Engineer: The target is the HicB-like antitoxin of toxin-antitoxin system domain-containing protein from Bacillales: MKYPAIFTYADDGISVEFPDLPGALTCGDTDEEALHMAKDCLALHLYGMETDGDDIPQPTDAMDIVVGADQKIVVIEVQ

The starting nanobody, numbered sequentially, is: QVQLQESGGGLVQAGGSLRLSCAASGNSVFRYYGGWYRQAPGKEREFVAAIVLKNRTYYADSVKGRFTISRDNAKNTVYLQMNSLKPEDTAVYYCASLYTGYWGQGTQVTVSS

This is the structural model for those sequences.
Amino acid sequence: MKYPAIFTYADDGISVEFPDLPGALTCGDTDEEALHMAKDCLALHLYGMETDGDDIPQPTDAMDIVVGADQKIVVIEVQ
Amino acid sequence: QVQLQESGGGLVQAGGSLRLSCAASGNSVFRYYGGWYRQAPGKEREFVAAIVLKNRTYYADSVKGRFTISRDNAKNTVYLQMNSLKPEDTAVYYCASLYTGYWGQGTQVTVSS
Repeated sequence: MKYPAIFTYADDGISVEFPDLPGALTCGDTDEEALHMAKDCLALHLYGMETDGDDIPQPTDAMDIVVGADQKIVVIEVQ
Repeated sequence: QVQLQESGGGLVQAGGSLRLSCAASGNSVFRYYGGWYRQAPGKEREFVAAIVLKNRTYYADSVKGRFTISRDNAKNTVYLQMNSLKPEDTAVYYCASLYTGYWGQGTQVTVSS
């Protein structure tokens, strides 16, 4: 499963949010840590939704997401 | 193991205010993340607010402008200031960590017309 994440860069680190999954938020101090945390965050959030019988939103196409100058989009895949 | 305890709920009239607290014990996951979810009877759990890193805040559209999340690092506590409350805000409110806060009982908020 693949979902776009928005990485926001600032002086205090990198925050990660998933536009399709409200509340799926994490962070890291480096790109590598933020990527690792994003994968865990997505996996746990999707597992919780599936377990609760929630409808899992379709992923937004990364090309349709507009971000600011201090942001980038990273497509996160989980097994 | 983090233990989270919510408090500050109650009965309030529409238009009123409440302040929720969530104290964490053990080694802190609130250092970088504190969040709130809510669940009304017969509904799915809904994201409400989060504060991440130093002071970045996120809100559900339904509460934006009315609710304010904050954190007190010295007390290992996150807060949710709820203003202009509406009957649709009635729910059990749970605080959460990065991986969700399943360890609390929640605190009931009831907003009457």

Analyst: All structures and binding effects here are predictions from model-generated interfaces, not measurements.

Engineer: Is binding lower or higher after Y to F at position 58, in CDR2?

Analyst: Neither; it is predicted to be essentially the same. The ring loses its hydrogen bond to target S15 but still rests on L25 and now touches E17, so the hydroxyl looks dispensable. The starting design remains the current lead.

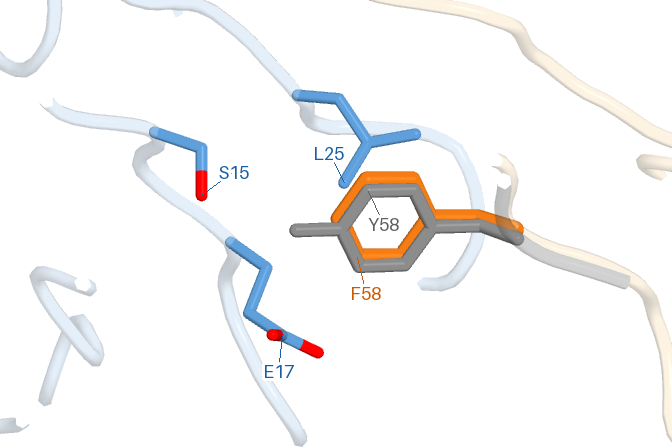
Y to F at position 58, with the old side chain gray, the new orange, and target S15, E17 and L25 blue. Throughout, dashed lines are the polar contacts of just the one model drawn; the description keeps to bonds found in a majority of the models.

Engineer: How would you classify that substitution plus L to D at 98, in CDR3?

Analyst: Neutral in the model, so neither is kept. F58 behaves as before. Position 98 lets go of target T26, while the binder's Y99 settles against T26, D40 and C41, perhaps compensating.

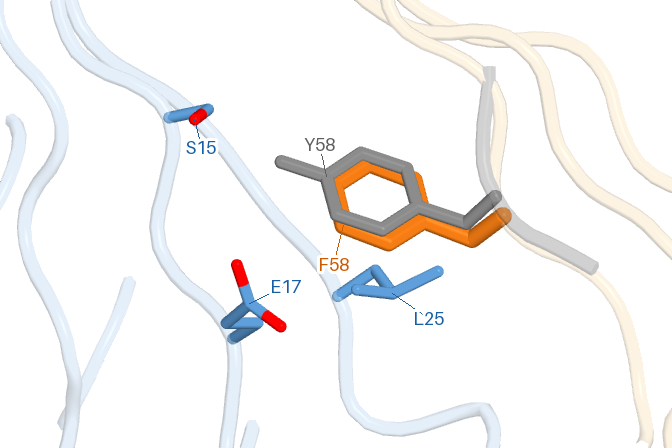
Y to F at 58, near target S15, E17 and L25.

Engineer: What follows from Y to R at 33, in CDR1, with R to G at 56, in CDR2?

Analyst: Unchanged, as predicted, and the lead stays. Glycine gives up a salt bridge to target D12 and hydrogen bonds to T8, G13 and S15. R33 leaves target L25 to hydrogen-bond with T26 and touch C27, which may offset that loss.

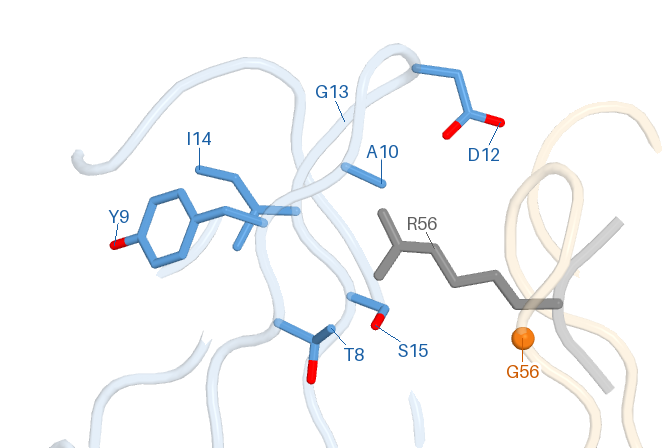
R to G at 56, near target T8, D12, G13 and S15.

Engineer: What is your estimate for K to H at 54, in CDR2, with Y to V at 58?

Analyst: Binding weakens greatly, by this estimate. K54 lies against target D12 and Y58 against S15 and L25 in the lead, but the variant has no reliable pose, leaving the cause unclear.

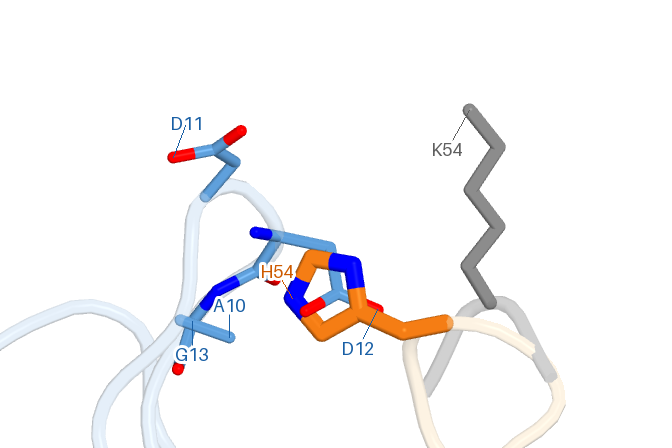
K to H at 54, overlaid on the earlier pose near target D11 and D12.

Engineer: Is binding lower or higher after L to M at 53, in CDR2?

Analyst: Lower, in the prediction. Leucine nestles against target residues D12 through S15 and C27. The methionine variant cannot be placed with confidence, so contacts offer no explanation.

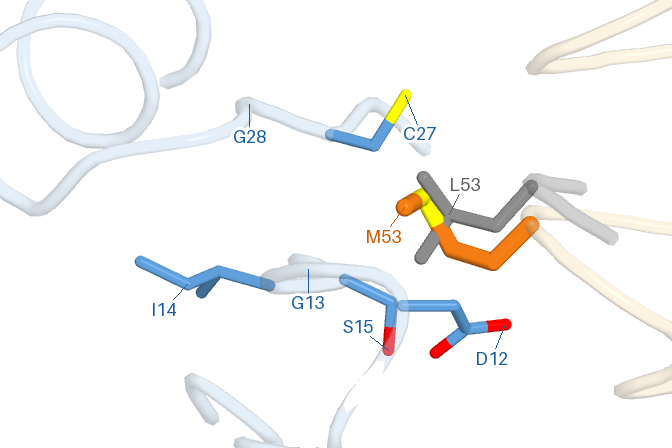
L to M at 53, near target D12, I14, S15 and C27.

Engineer: How do you classify A to I at 50, in CDR2, with L to F at 98?

Analyst: Strongly affinity-reducing, as modelled. A50 grazes target L25, and L98 rests on T26. Both replacements are bulkier and might crowd the interface, but no trustworthy pose emerges to show it.

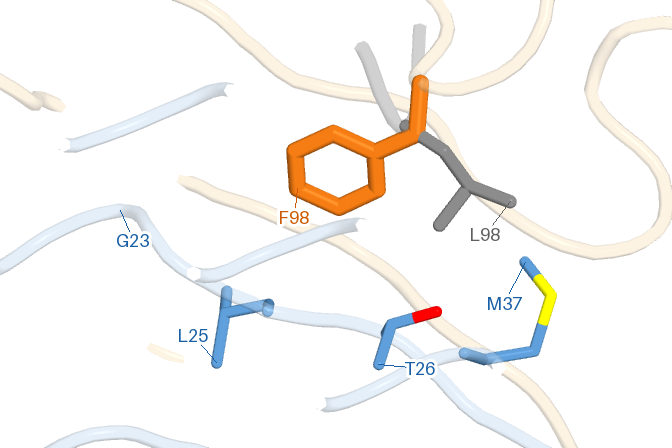
L to F at 98, overlaid on the earlier pose near target L25, T26 and M37.

Engineer: A verdict on L to M at 53 together with Y to F at 58?

Analyst: Improvement, by prediction, making this the current lead. The pose shifts: M53 lies against target C27 and M37, and F58 against S15 and L25. Binder Y33 now hydrogen-bonds to the target's G23 backbone in place of Y37. Binder R45 gains a salt bridge to target D54, and binder E44 no longer sits near that like charge. Neither substitution helps alone, so the pair seems to favor a different fit.

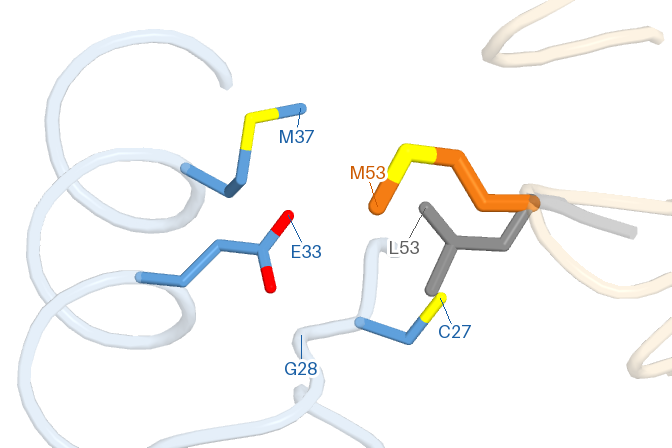
L to M at 53, with the old binder overlaid on the new pose near target C27 and M37.

Engineer: Does R to K at 56 with L to E at 98 strengthen, weaken or preserve binding?

Analyst: It weakens it sharply, by this estimate. Lysine keeps the salt bridge to target D12 and the bond to S15, but loses D12's backbone and C27. E98 finds no steady partner, where leucine brushed target L44 and H45. The pose moves, separating binder R45 from target D54 and binder M53 from M37.

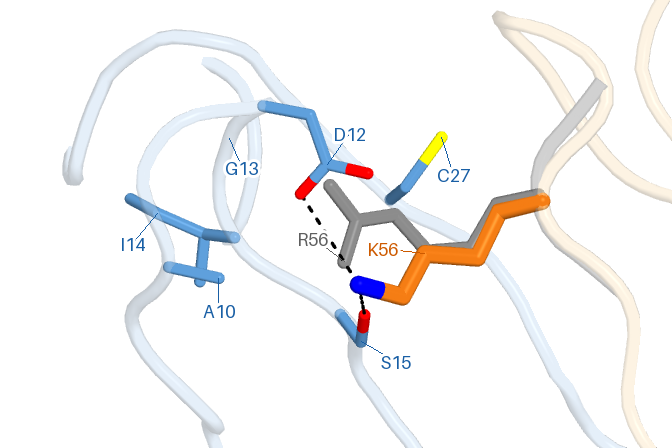
R to K at 56, near target D12, S15 and C27.

Engineer: Lower or higher after Y to S at 33 with Y to Q at 102, in CDR3?

Analyst: Much lower, the model predicts, with no dependable pose. Serine is probably too short to reproduce Y33's bond to target G23, while Y102 only skims target D52. Their effects cannot be separated.

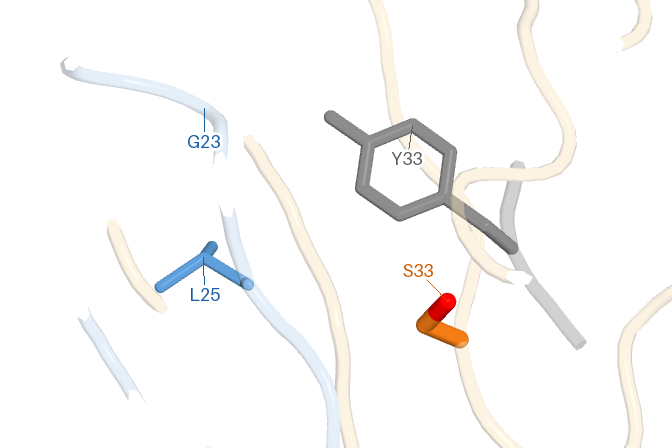
Y to S at 33, near target G23 and L25.

Engineer: How would you classify S to D at 28, in CDR1, with L to G at 98?

Analyst: Affinity-enhancing in the prediction, and both enter the current lead. Position 28 has no steady target contact before or after, and 98 merely loses its light touch on target L44 and H45. Glycine might let the loop settle differently, but the contacts don't explain the gain.

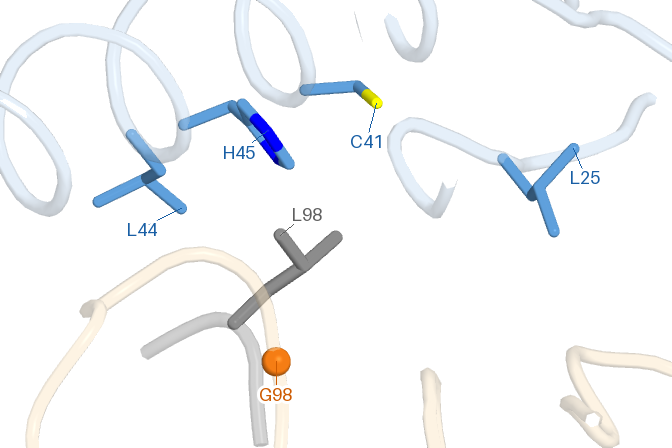
L to G at 98, near target C41, L44 and H45.

Engineer: A verdict on K to Q at 54?

Analyst: Decline, as computed. Lysine forms a salt bridge with target D29, whereas neutral glutamine offers only a hydrogen bond. This acidic patch appears to prefer a positive charge.

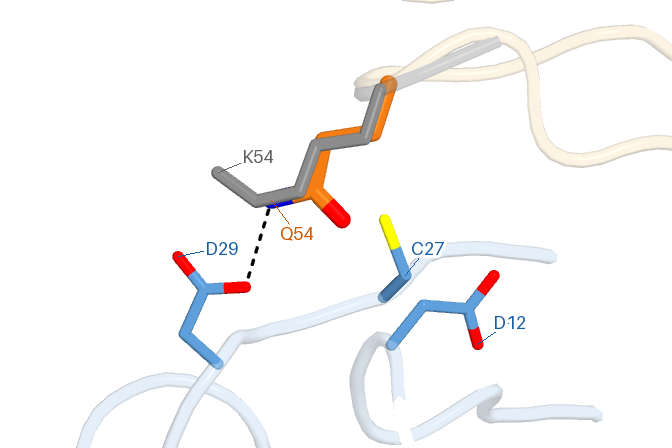
K to Q at 54, near target D12, C27 and D29.

Engineer: What is your estimate for G to L at 101, in CDR3?

Analyst: Binding strengthens greatly, by this estimate, and the variant becomes the current lead. Glycine hardly reaches target G48 and D52, while leucine lies against Y47. Binder T100 gains contact with target G48 and a hydrogen bond to M49's backbone, and binder Y37 bonds to P22's backbone. The added hydrophobic contact plausibly anchors CDR3 on this helix.

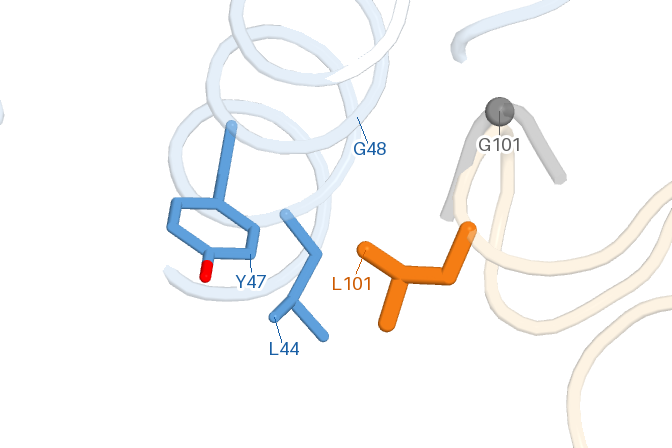
G to L at 101, near target L44, Y47 and G48.

Engineer: Lower or higher after K to P at 54 with F to M at 58?

Analyst: Far lower, in the model. Proline touches target D12 but forfeits salt bridges to D29 and E33. M58 keeps target L25 and trades S15 for E17. Binder F47 also loses L25, and binder M53 loses M37, suggesting a wider loosening.

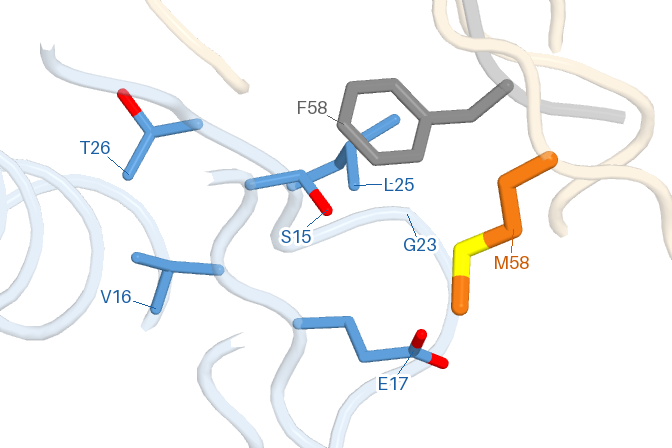
F to M at 58, near target S15, E17 and L25.

Engineer: How do you classify F to N at 58 with Y to F at 99, in CDR3?

Analyst: Strongly affinity-reducing, by prediction. F99 retains tyrosine's contacts with target C41, L44 and H45. N58 hydrogen-bonds to target E17 and still touches L25, but leaves S15, and binder F47, V52 and K54 each lose a contact. Removing the ring at 58 may be responsible, though it is not isolated.

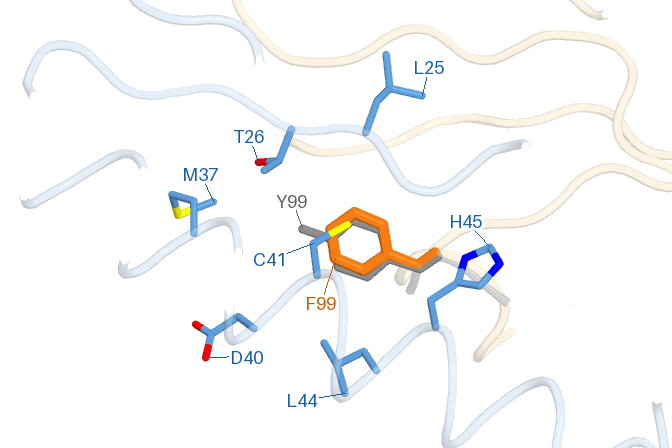
Y to F at 99, near target C41, L44 and H45.

Engineer: A verdict on A to V at 50?

Analyst: Decline, and a large predicted one. Valine presses on target L25, which alanine only grazes, but binder V52 loses L25 and binder Y37 loses its bond to P22. The extra bulk probably props its neighbors away from the target.

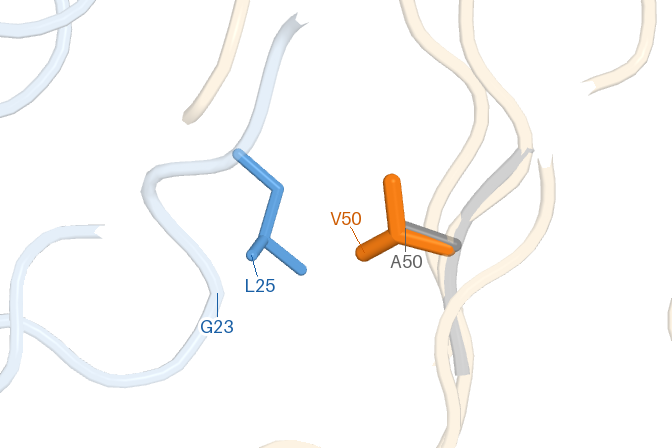
A to V at 50, near target G23 and L25.

Engineer: What is your estimate for M to P at 53 with T to G at 100, in CDR3?

Analyst: Binding weakens, by this estimate. Proline keeps target C27 but not M37. Glycine loses threonine's hydrogen bonds to the H45 and M49 backbones, and binder K54 loses its bridge to target E33. New bonds from binder Y99 to target T26 and H45 apparently fall short of compensating.

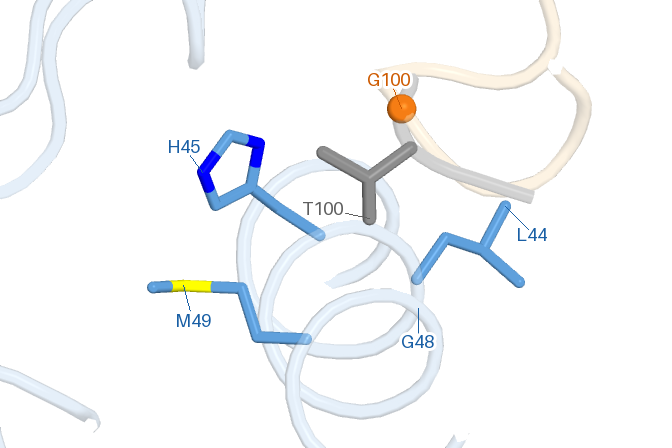
T to G at 100, near target H45, G48 and M49.

Engineer: Lower or higher after V to N at 52, in CDR2, with Y to W at 99?

Analyst: Much lower, as modelled. Valine spans target L25, T26 and C27, while polar asparagine keeps only C27. W99 preserves tyrosine's packing and adds a bond to L25's backbone, yet binder M53 loses target M37 and binder K54 loses E33. Either substitution could be unseating CDR2.

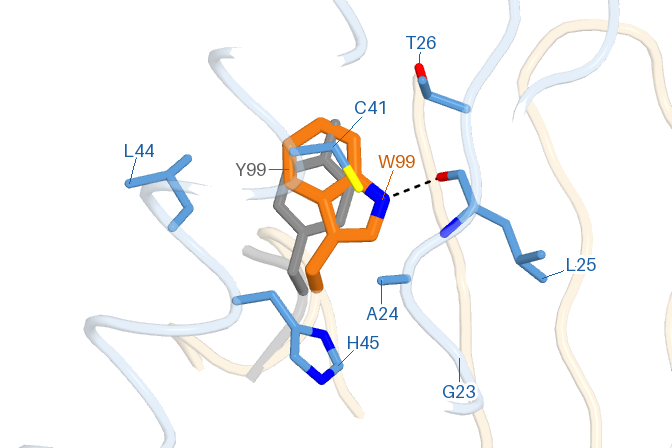
Y to W at 99, near target L25, C41, L44 and H45.

Engineer: How would you classify Y to F at 33 with G to R at 98?

Analyst: Strongly affinity-reducing, in the prediction. F33 lacks the hydroxyl to bond with target G23 and moves onto L25. R98 reaches target M37 and forms a salt bridge with D40, while binder R56 loses its packing against S15. A new salt bridge does not ensure a better fit.

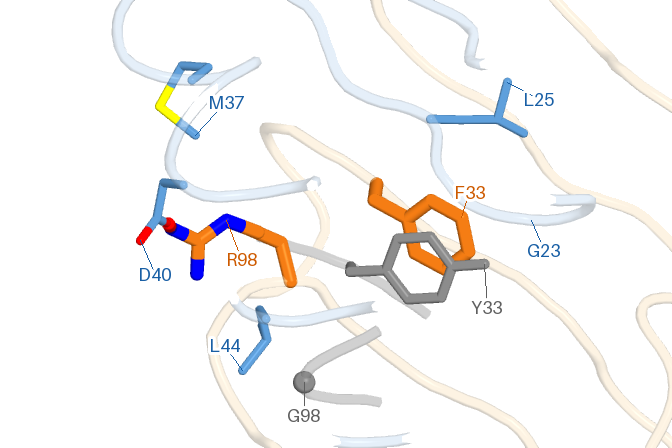
Y to F at 33 and G to R at 98, near target G23, L25, M37 and D40.

Engineer: Which design is best overall?

Analyst: The lead carrying S to D at 28, L to M at 53, Y to F at 58, L to G at 98 and G to L at 101, predicted to bind far better than the start: QVQLQESGGGLVQAGGSLRLSCAASGNDVFRYYGGWYRQAPGKEREFVAAIVMKNRTFYADSVKGRFTISRDNAKNTVYLQMNSLKPEDTAVYYCASGYTLYWGQGTQVTVSS

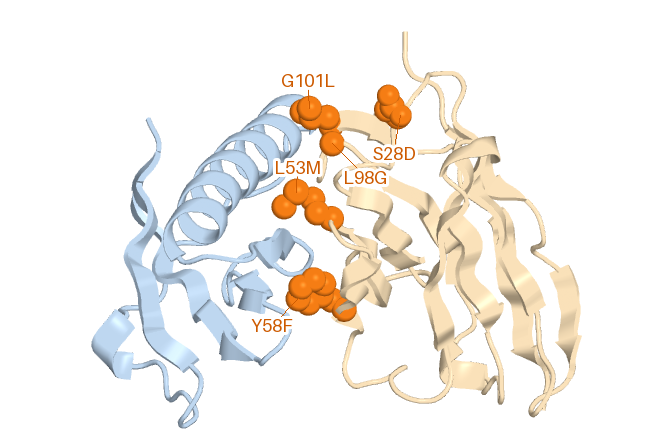
The final complex, with the target pale blue, the binder pale orange and the changed side chains as orange spheres.

Engineer: What does this target want from a binder?

Analyst: The predictions favor hydrophobic cover around the target's L25 to C27 strand, from binder F47, V52, M53 and F58. On the target's helix, they favor Y99 against C41, L44 and H45, T100 bonding to the backbone, and especially leucine at 101 against Y47. Binder Y33 and Y37 hydrogen-bond to the backbone of target G23 and P22, and binder W103 bonds to D52. Positive side chains meet the target's acids: K54 with D29 and E33, R56 with D12, and R45 with D54.

The predictions argue against enlarging position 50 or removing the charge at 54. Less certainly, since those substitutions come in pairs, they discourage losing the ring at 58, losing the tyrosine at 33 in the final pose, or placing a large side chain at 98.